# Shaping a minibinder against a CdiI immunity domain

One glutamate on our target, a CdiI immunity protein domain-containing protein from Mycobacteriaceae, keeps mixed company. The starting design, a helical 64-residue minibinder, surrounds it with aromatic rings, a lysine and another glutamate. All structures and binding outcomes here are computed predictions, and none has been measured.

Target: MSDCPVPYDVEQFFGAYFHQDWPFEADDWQGIVDQYSGSATRTPRQLQTLATHIDELRGSCPDSELPTAMMDMGGFYDPRPEMTYTEWLGHVAERLRHHAATSDDSGASRTL

Starting design: PSEEEYKREYIILKEQLREVLRKLFKKLGIEASEDEIEDIAFTVFWRFDHEEIRKLIEELRKLL

Here is the predicted structure of the unmutated complex.
Amino acid sequence: MSDCPVPYDVEQFFGAYFHQDWPFEADDWQGIVDQYSGSATRTPRQLQTLATHIDELRGSCPDSELPTAMMDMGGFYDPRPEMTYTEWLGHVAERLRHHAATSDDSGASRTL
Amino acid sequence: PSEEEYKREYIILKEQLREVLRKLFKKLGIEASEDEIEDIAFTVFWRFDHEEIRKLIEELRKLL
């Protein structure tokens, strides 16, 4: 068990969407983020909040502790050796923010 | 079991779970979209292995 405190939305995201069978859902981690973000149950605010919580996790938890934290959440993704967990989590947060901004813009199509 | 058999088992099991959830929520008068049902299914695969999910489906079917 890692010593990194993890908010529930982060735990649910990685545990539920990166569960052990996640490769049957998408070809890569980007596809999983896209699937989560594309659900009608997600609001842009929820995506922004999750991204913020992921940034807080990677900023407060040493990279050496993040593999254990991911395992404890039940997430089955290891970005190494291509990226550190800290780097990968930053990319995940950025992709979530991109989806939040794109969804927000669709609701403001008054500028057509 | 081979990896391909495990993949097929996952696909079938997830569909069976979504179907029983859909029917149960309808019986209970709970509105749930397909995306909400999908989220619940992901949560179930987070917490349970395939054999446990089969047993869960059997128990939920008794409530129908």

That target glutamate is E25. The binder's first helix lies against it and neighbouring F24, while the second reaches from target A40 and T41 to G15 and A16. Each mutant is built on, and compared with, the best design so far: the working design.

1. Y to H at position 10 and F to L at position 42 come out far behind in the prediction. Binder Y10 normally rests against target H19, D21 and F24 and hydrogen-bonds to E25, while F42 covers target A16 and Y17. The mutant has no reliable modelled placement. Smaller side chains may leave gaps, but either mutation could be responsible.

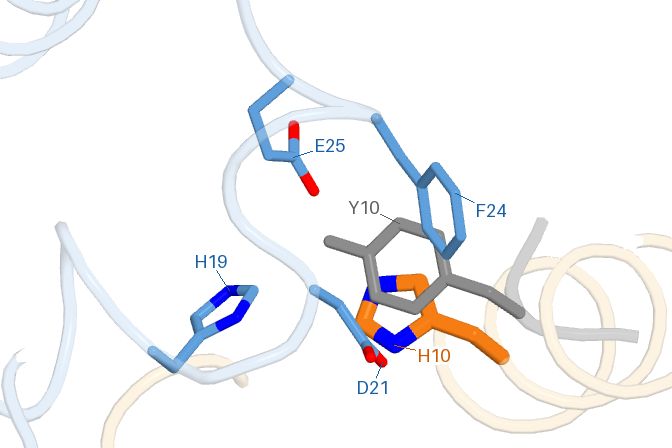
Y to H at position 10, with the old side chain gray, the new one orange and target H19, D21, F24 and E25 blue. These views use one predicted model apiece and draw its polar contacts as dashes; only those that persist from model to model count as bonds in the text.

2. This mutant combines K to S at position 7, Y to E at 10, D to N at 39 and R to K at 47. The predicted effect is strongly negative, and the binding geometry is uncertain. Plausible costs include putting an acid near target D21 and E25, and removing the charge that pairs binder D39 with target R42.

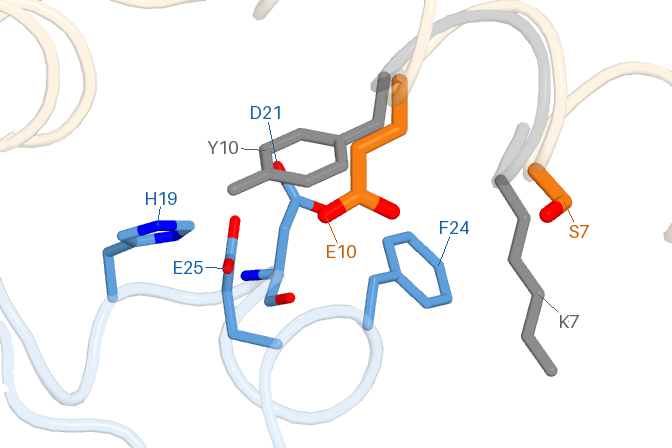
Y to E at position 10 and K to S at 7, overlaid on the earlier pose beside target H19, D21, F24 and E25.

3. F to Y at position 42 comes out behind in the prediction. The ring keeps most of its packing, and its new hydroxyl hydrogen-bonds to target E25 and Q35, while binder Y6 loses contact with target F24. Perhaps the added bonds do not repay the cost of taking a hydroxyl out of water.

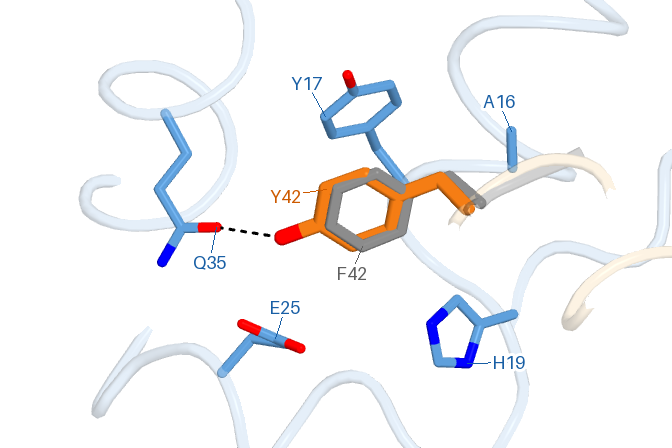
F to Y at position 42, among target A16, Y17, H19, E25 and Q35.

4. With Y to F at position 10 and K to R at 14, the predicted effect is large and negative. Both original residues engage target E25, through a hydrogen bond and a salt bridge respectively. Phenylalanine lacks the bonding hydroxyl and arginine presents its charge differently, but no dependable complex emerges to show which matters.

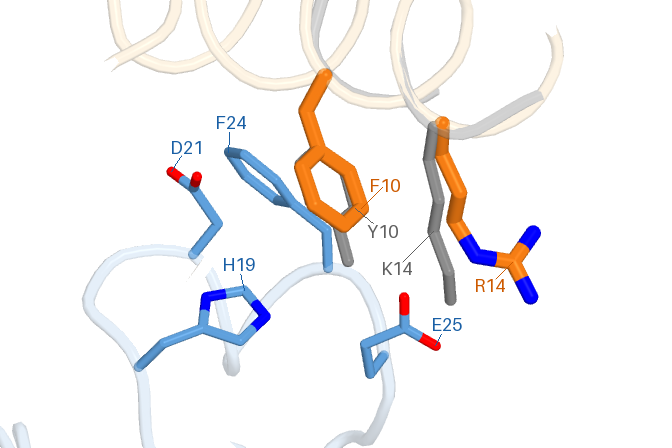
Y to F at position 10 and K to R at 14, overlaid on the earlier pose near target F24 and E25.

5. K to L at position 7 and T to S at 43 put the mutant far behind in the prediction, with no convincing fit. In the working design, K7 leans on target F24 and T43 only grazes target Q12 and A16. These modest contacts do not explain so large a drop.

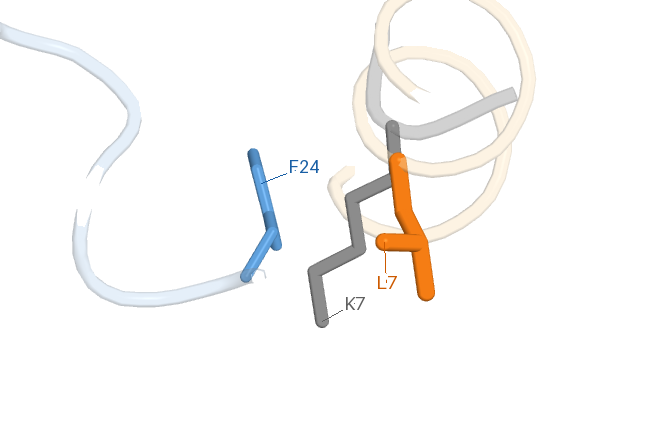
K to L at position 7, beside target F24.

6. E to R at position 38 and F to Q at 42 come out ahead in the prediction. Binder E38 holds a negative charge near target E25; arginine replaces that likely repulsion with a salt bridge and hydrogen-bonds to target Y17 and Q35. One helical turn along, Q42 keeps contact with target A16 and Y17 and bonds to the A16 backbone. The credit cannot be divided, and both mutations enter the working design.

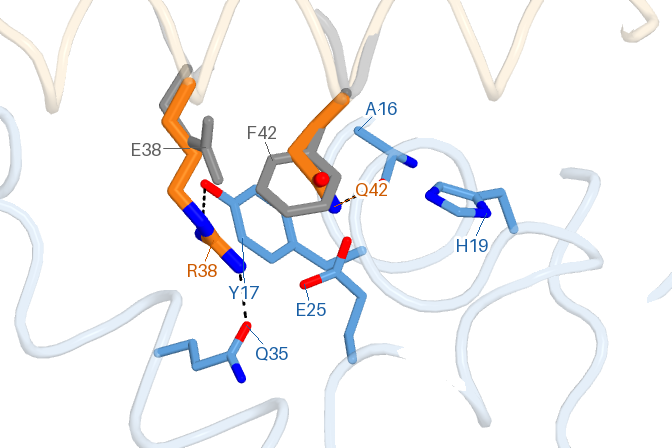
F to Q at position 42 and E to R at 38, with target A16, Y17, E25 and Q35.

7. Y to W at position 6, E to Y at 36, R to E at 38 and W to H at 46 have a negative predicted effect. Positions 6 and 36 remain marginal contacts. E38 again faces target E25 with a like charge. Histidine bonds to the target's G15 backbone but loses tryptophan's contacts with E11, Q12 and the M73 backbone. The mutations at 38 and 46 seem the likelier causes.

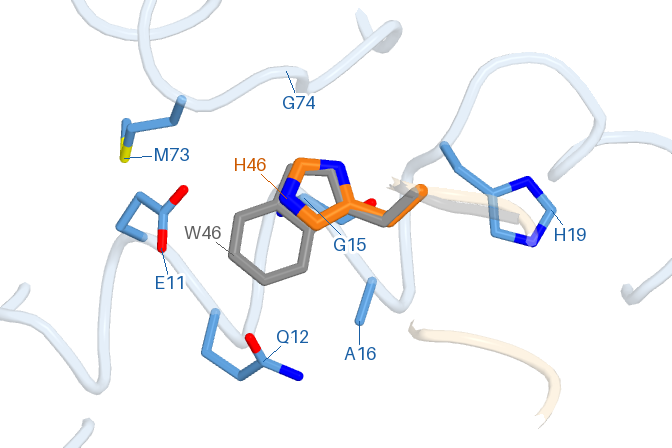
W to H at position 46, near target E11, Q12, G15, A16 and M73.

8. W to Y at position 46, on its own, falls far behind in the prediction. Tryptophan spreads across target E11, Q12, G15 and A16 while hydrogen-bonding to the M73 backbone. The mutant cannot be placed with confidence, suggesting that a smaller ring cannot supply the same coverage and bonding geometry.

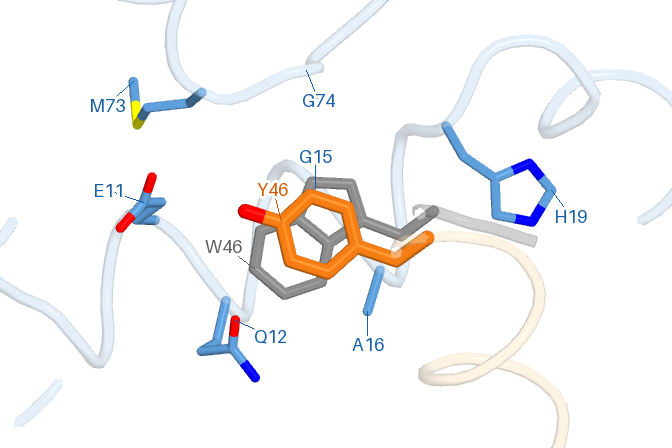
W to Y at position 46, with target E11, Q12, G15, A16 and M73.

9. For Y to R at position 6, the predicted effect is positive. Tyrosine only brushes target F24 in the working design, whereas arginine settles against it. A long, positively charged side chain may suit this aromatic ring and its acidic surroundings. R6 is carried forward.

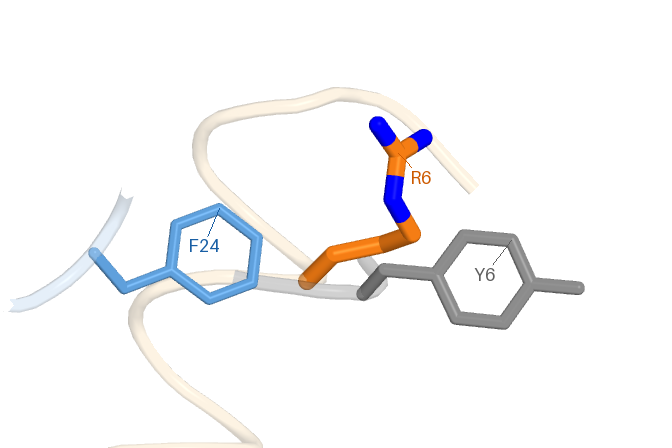
Y to R at position 6, beside target F24.

10. K to T at position 7, R to F at 38, Q to Y at 42 and F to Y at 45 come out far behind in the prediction. The original residues touch target F24, E25, A16 and H19, respectively, and the mutant's placement is unresolved. Losing the salt bridge from binder R38 is one possible cause; crowding from neighbouring new rings is another.

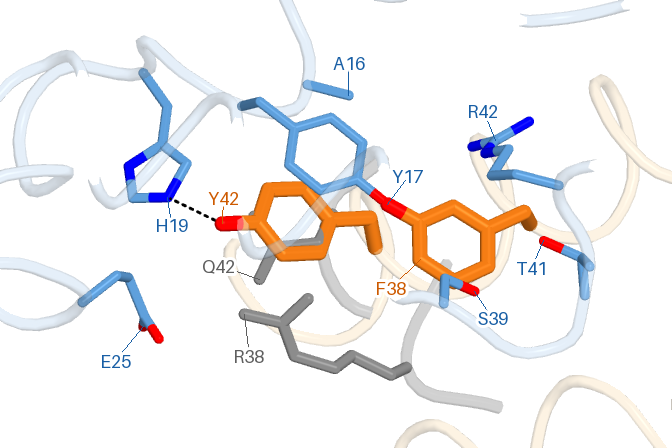
Q to Y at position 42 and R to F at 38, near target A16, Y17, H19 and E25.

11. K to A at position 7, R to E at 38, Q to K at 42 and T to V at 43 come out ahead in the prediction. E38 brings back the like charge near target E25, but K42 takes over the salt bridge, hydrogen-bonds to target Q35 and lies along A16 and Y17. The positive charge apparently can come from either helical turn. Binder A7 still meets target F24, V43 skims target A16, and R6 gains a hydrogen bond to target Q20 and a salt bridge to D21. All four mutations join the working design, their separate contributions unknown.

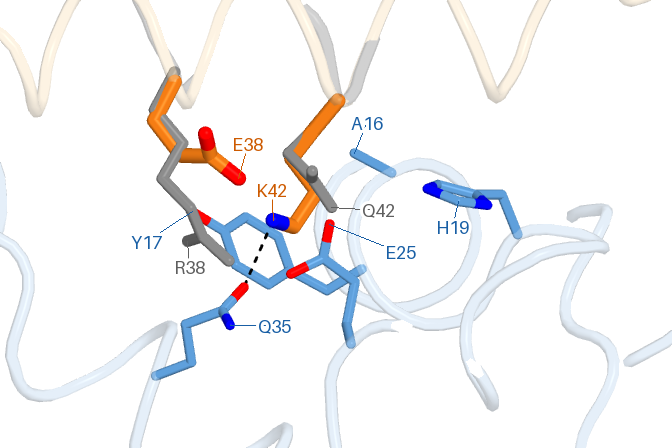
Q to K at position 42 and R to E at 38, among target A16, Y17, E25 and Q35.

12. Combining K to Y at position 14, D to Y at 39, K to T at 42 and R to T at 47 has a sharply negative predicted effect. No trustworthy arrangement emerges. Binder R47 has no steady partner, so the likelier cost is losing the salt bridges from both lysines to target E25 and from D39 to target R42.

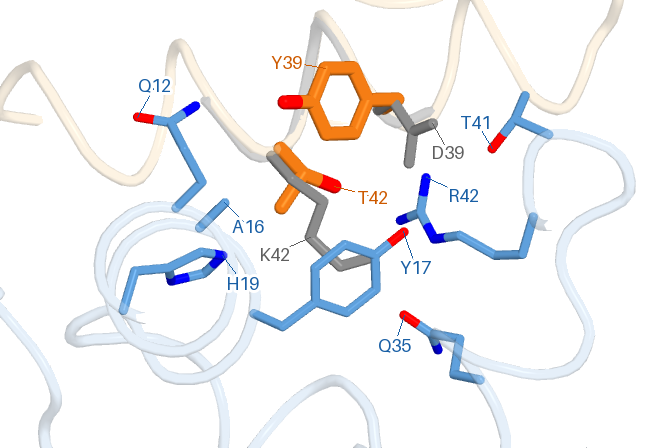
K to T at position 42 and D to Y at 39, overlaid on the earlier pose near target Y17, Q35, T41 and R42.

13. E to W at position 3 leaves the prediction about level. Tryptophan keeps the contact with target F24 and also reaches P23, but this extra packing near the binder's tip brings no clear benefit. The working design keeps E3.

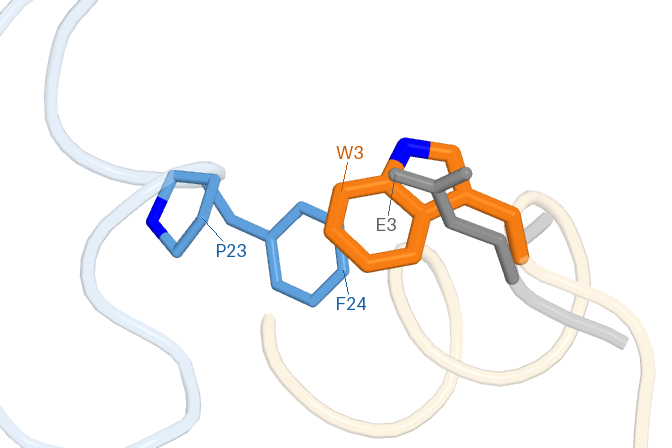
E to W at position 3, beside target P23 and F24.

14. K to E at position 26, A to V at 41, W to G at 46 and I to V at 53 come out behind in the prediction. Only position 46 steadily contacts the target. Glycine gives up tryptophan's broad packing and hydrogen bond, merely grazing target G15 and H19, and binder E36 loses target T41. The missing ring is the probable cost, though the contacts do not explain why tyrosine causes the larger drop in mutant 8.

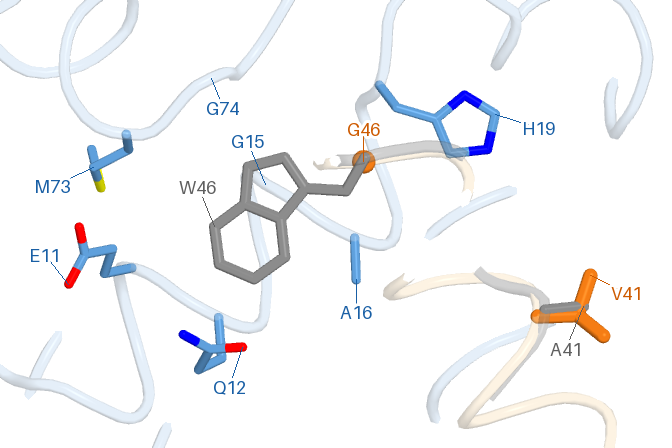
W to G at position 46 and A to V at 41, with target Q12, G15, H19 and M73.

15. With D to E at position 35 and K to R at 42, the predicted effect is roughly neutral. Arginine preserves lysine's links to target E25 and Q35, consistent with either base serving here. Binder E35 still touches target A40 but loses the bond to its backbone and the contact with S39, while binder E36 leaves target T41. Neither mutation is kept.

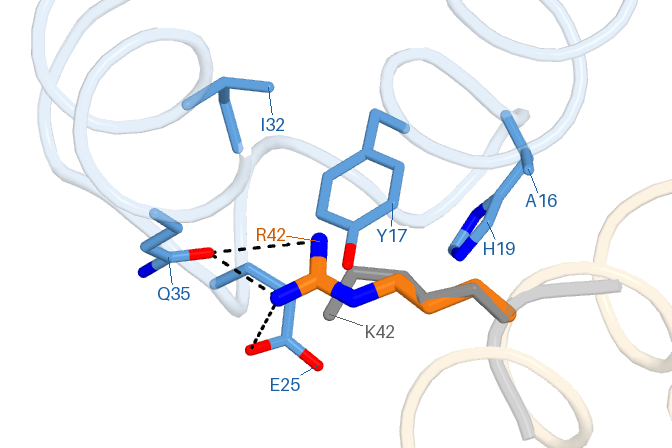
K to R at position 42, among target A16, Y17, E25 and Q35.

16. R to Y at position 6, A to K at 7, R to E at 8 and V to T at 43 land behind in the prediction. Contacts at 7 and 43 hardly change, and position 8 has no steady target partner. Tyrosine retains target F24 but loses arginine's bonds to Q20 and D21, which may explain the decline. Binder E3 also slips off F24.

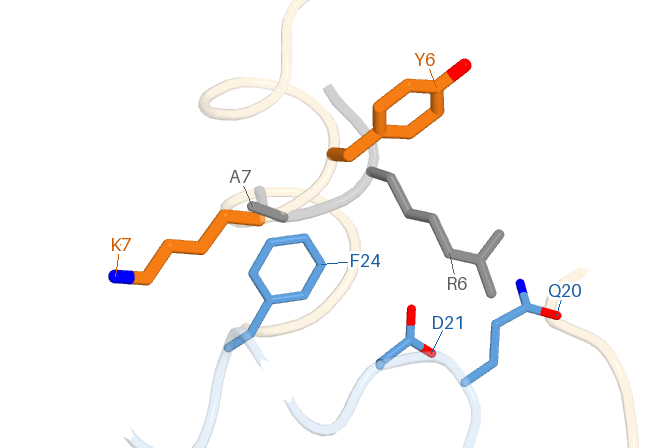
R to Y at position 6 and A to K at 7, near target Q20, D21 and F24.

The overall best is mutant 11, which carries R6, A7, K42 and V43, with position 38 back at its original glutamate. It comes out far ahead of the start in the prediction, with a confidently modelled interface.

Final design: PSEEERAREYIILKEQLREVLRKLFKKLGIEASEDEIEDIAKVVFWRFDHEEIRKLIEELRKLL

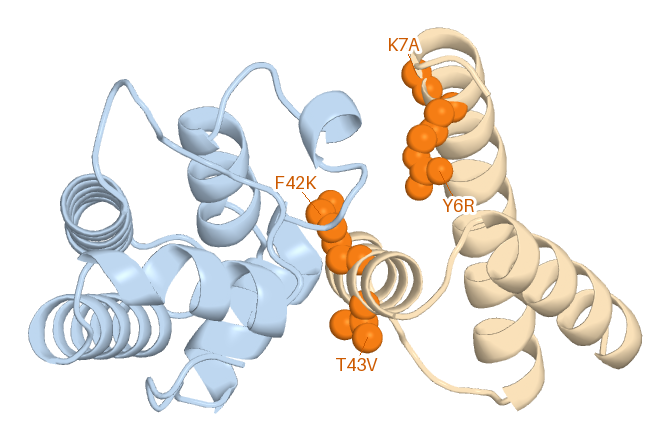
The final complex, with the target pale blue, the binder pale orange and side chains that differ from the start as orange spheres.

What does this target want from a binder? The predictions favor positive charge around target E25, supplied by binder K14 and a lysine or arginine at 42, or alternatively arginine at 38. They also favor arginine at 6, reaching target Q20, D21 and F24, and tryptophan at 46, covering the target helix around G15. Binder Y10 against target H19 and E25, and D39 against target Y17, T41 and R42, look worth preserving, although these, like K14, are only mutated in combinations.

The predictions argue against shrinking W46, putting tyrosine at 42 or stripping away the salt bridges. Extra contacts alone, as with tryptophan at 3, do not ensure a predicted gain.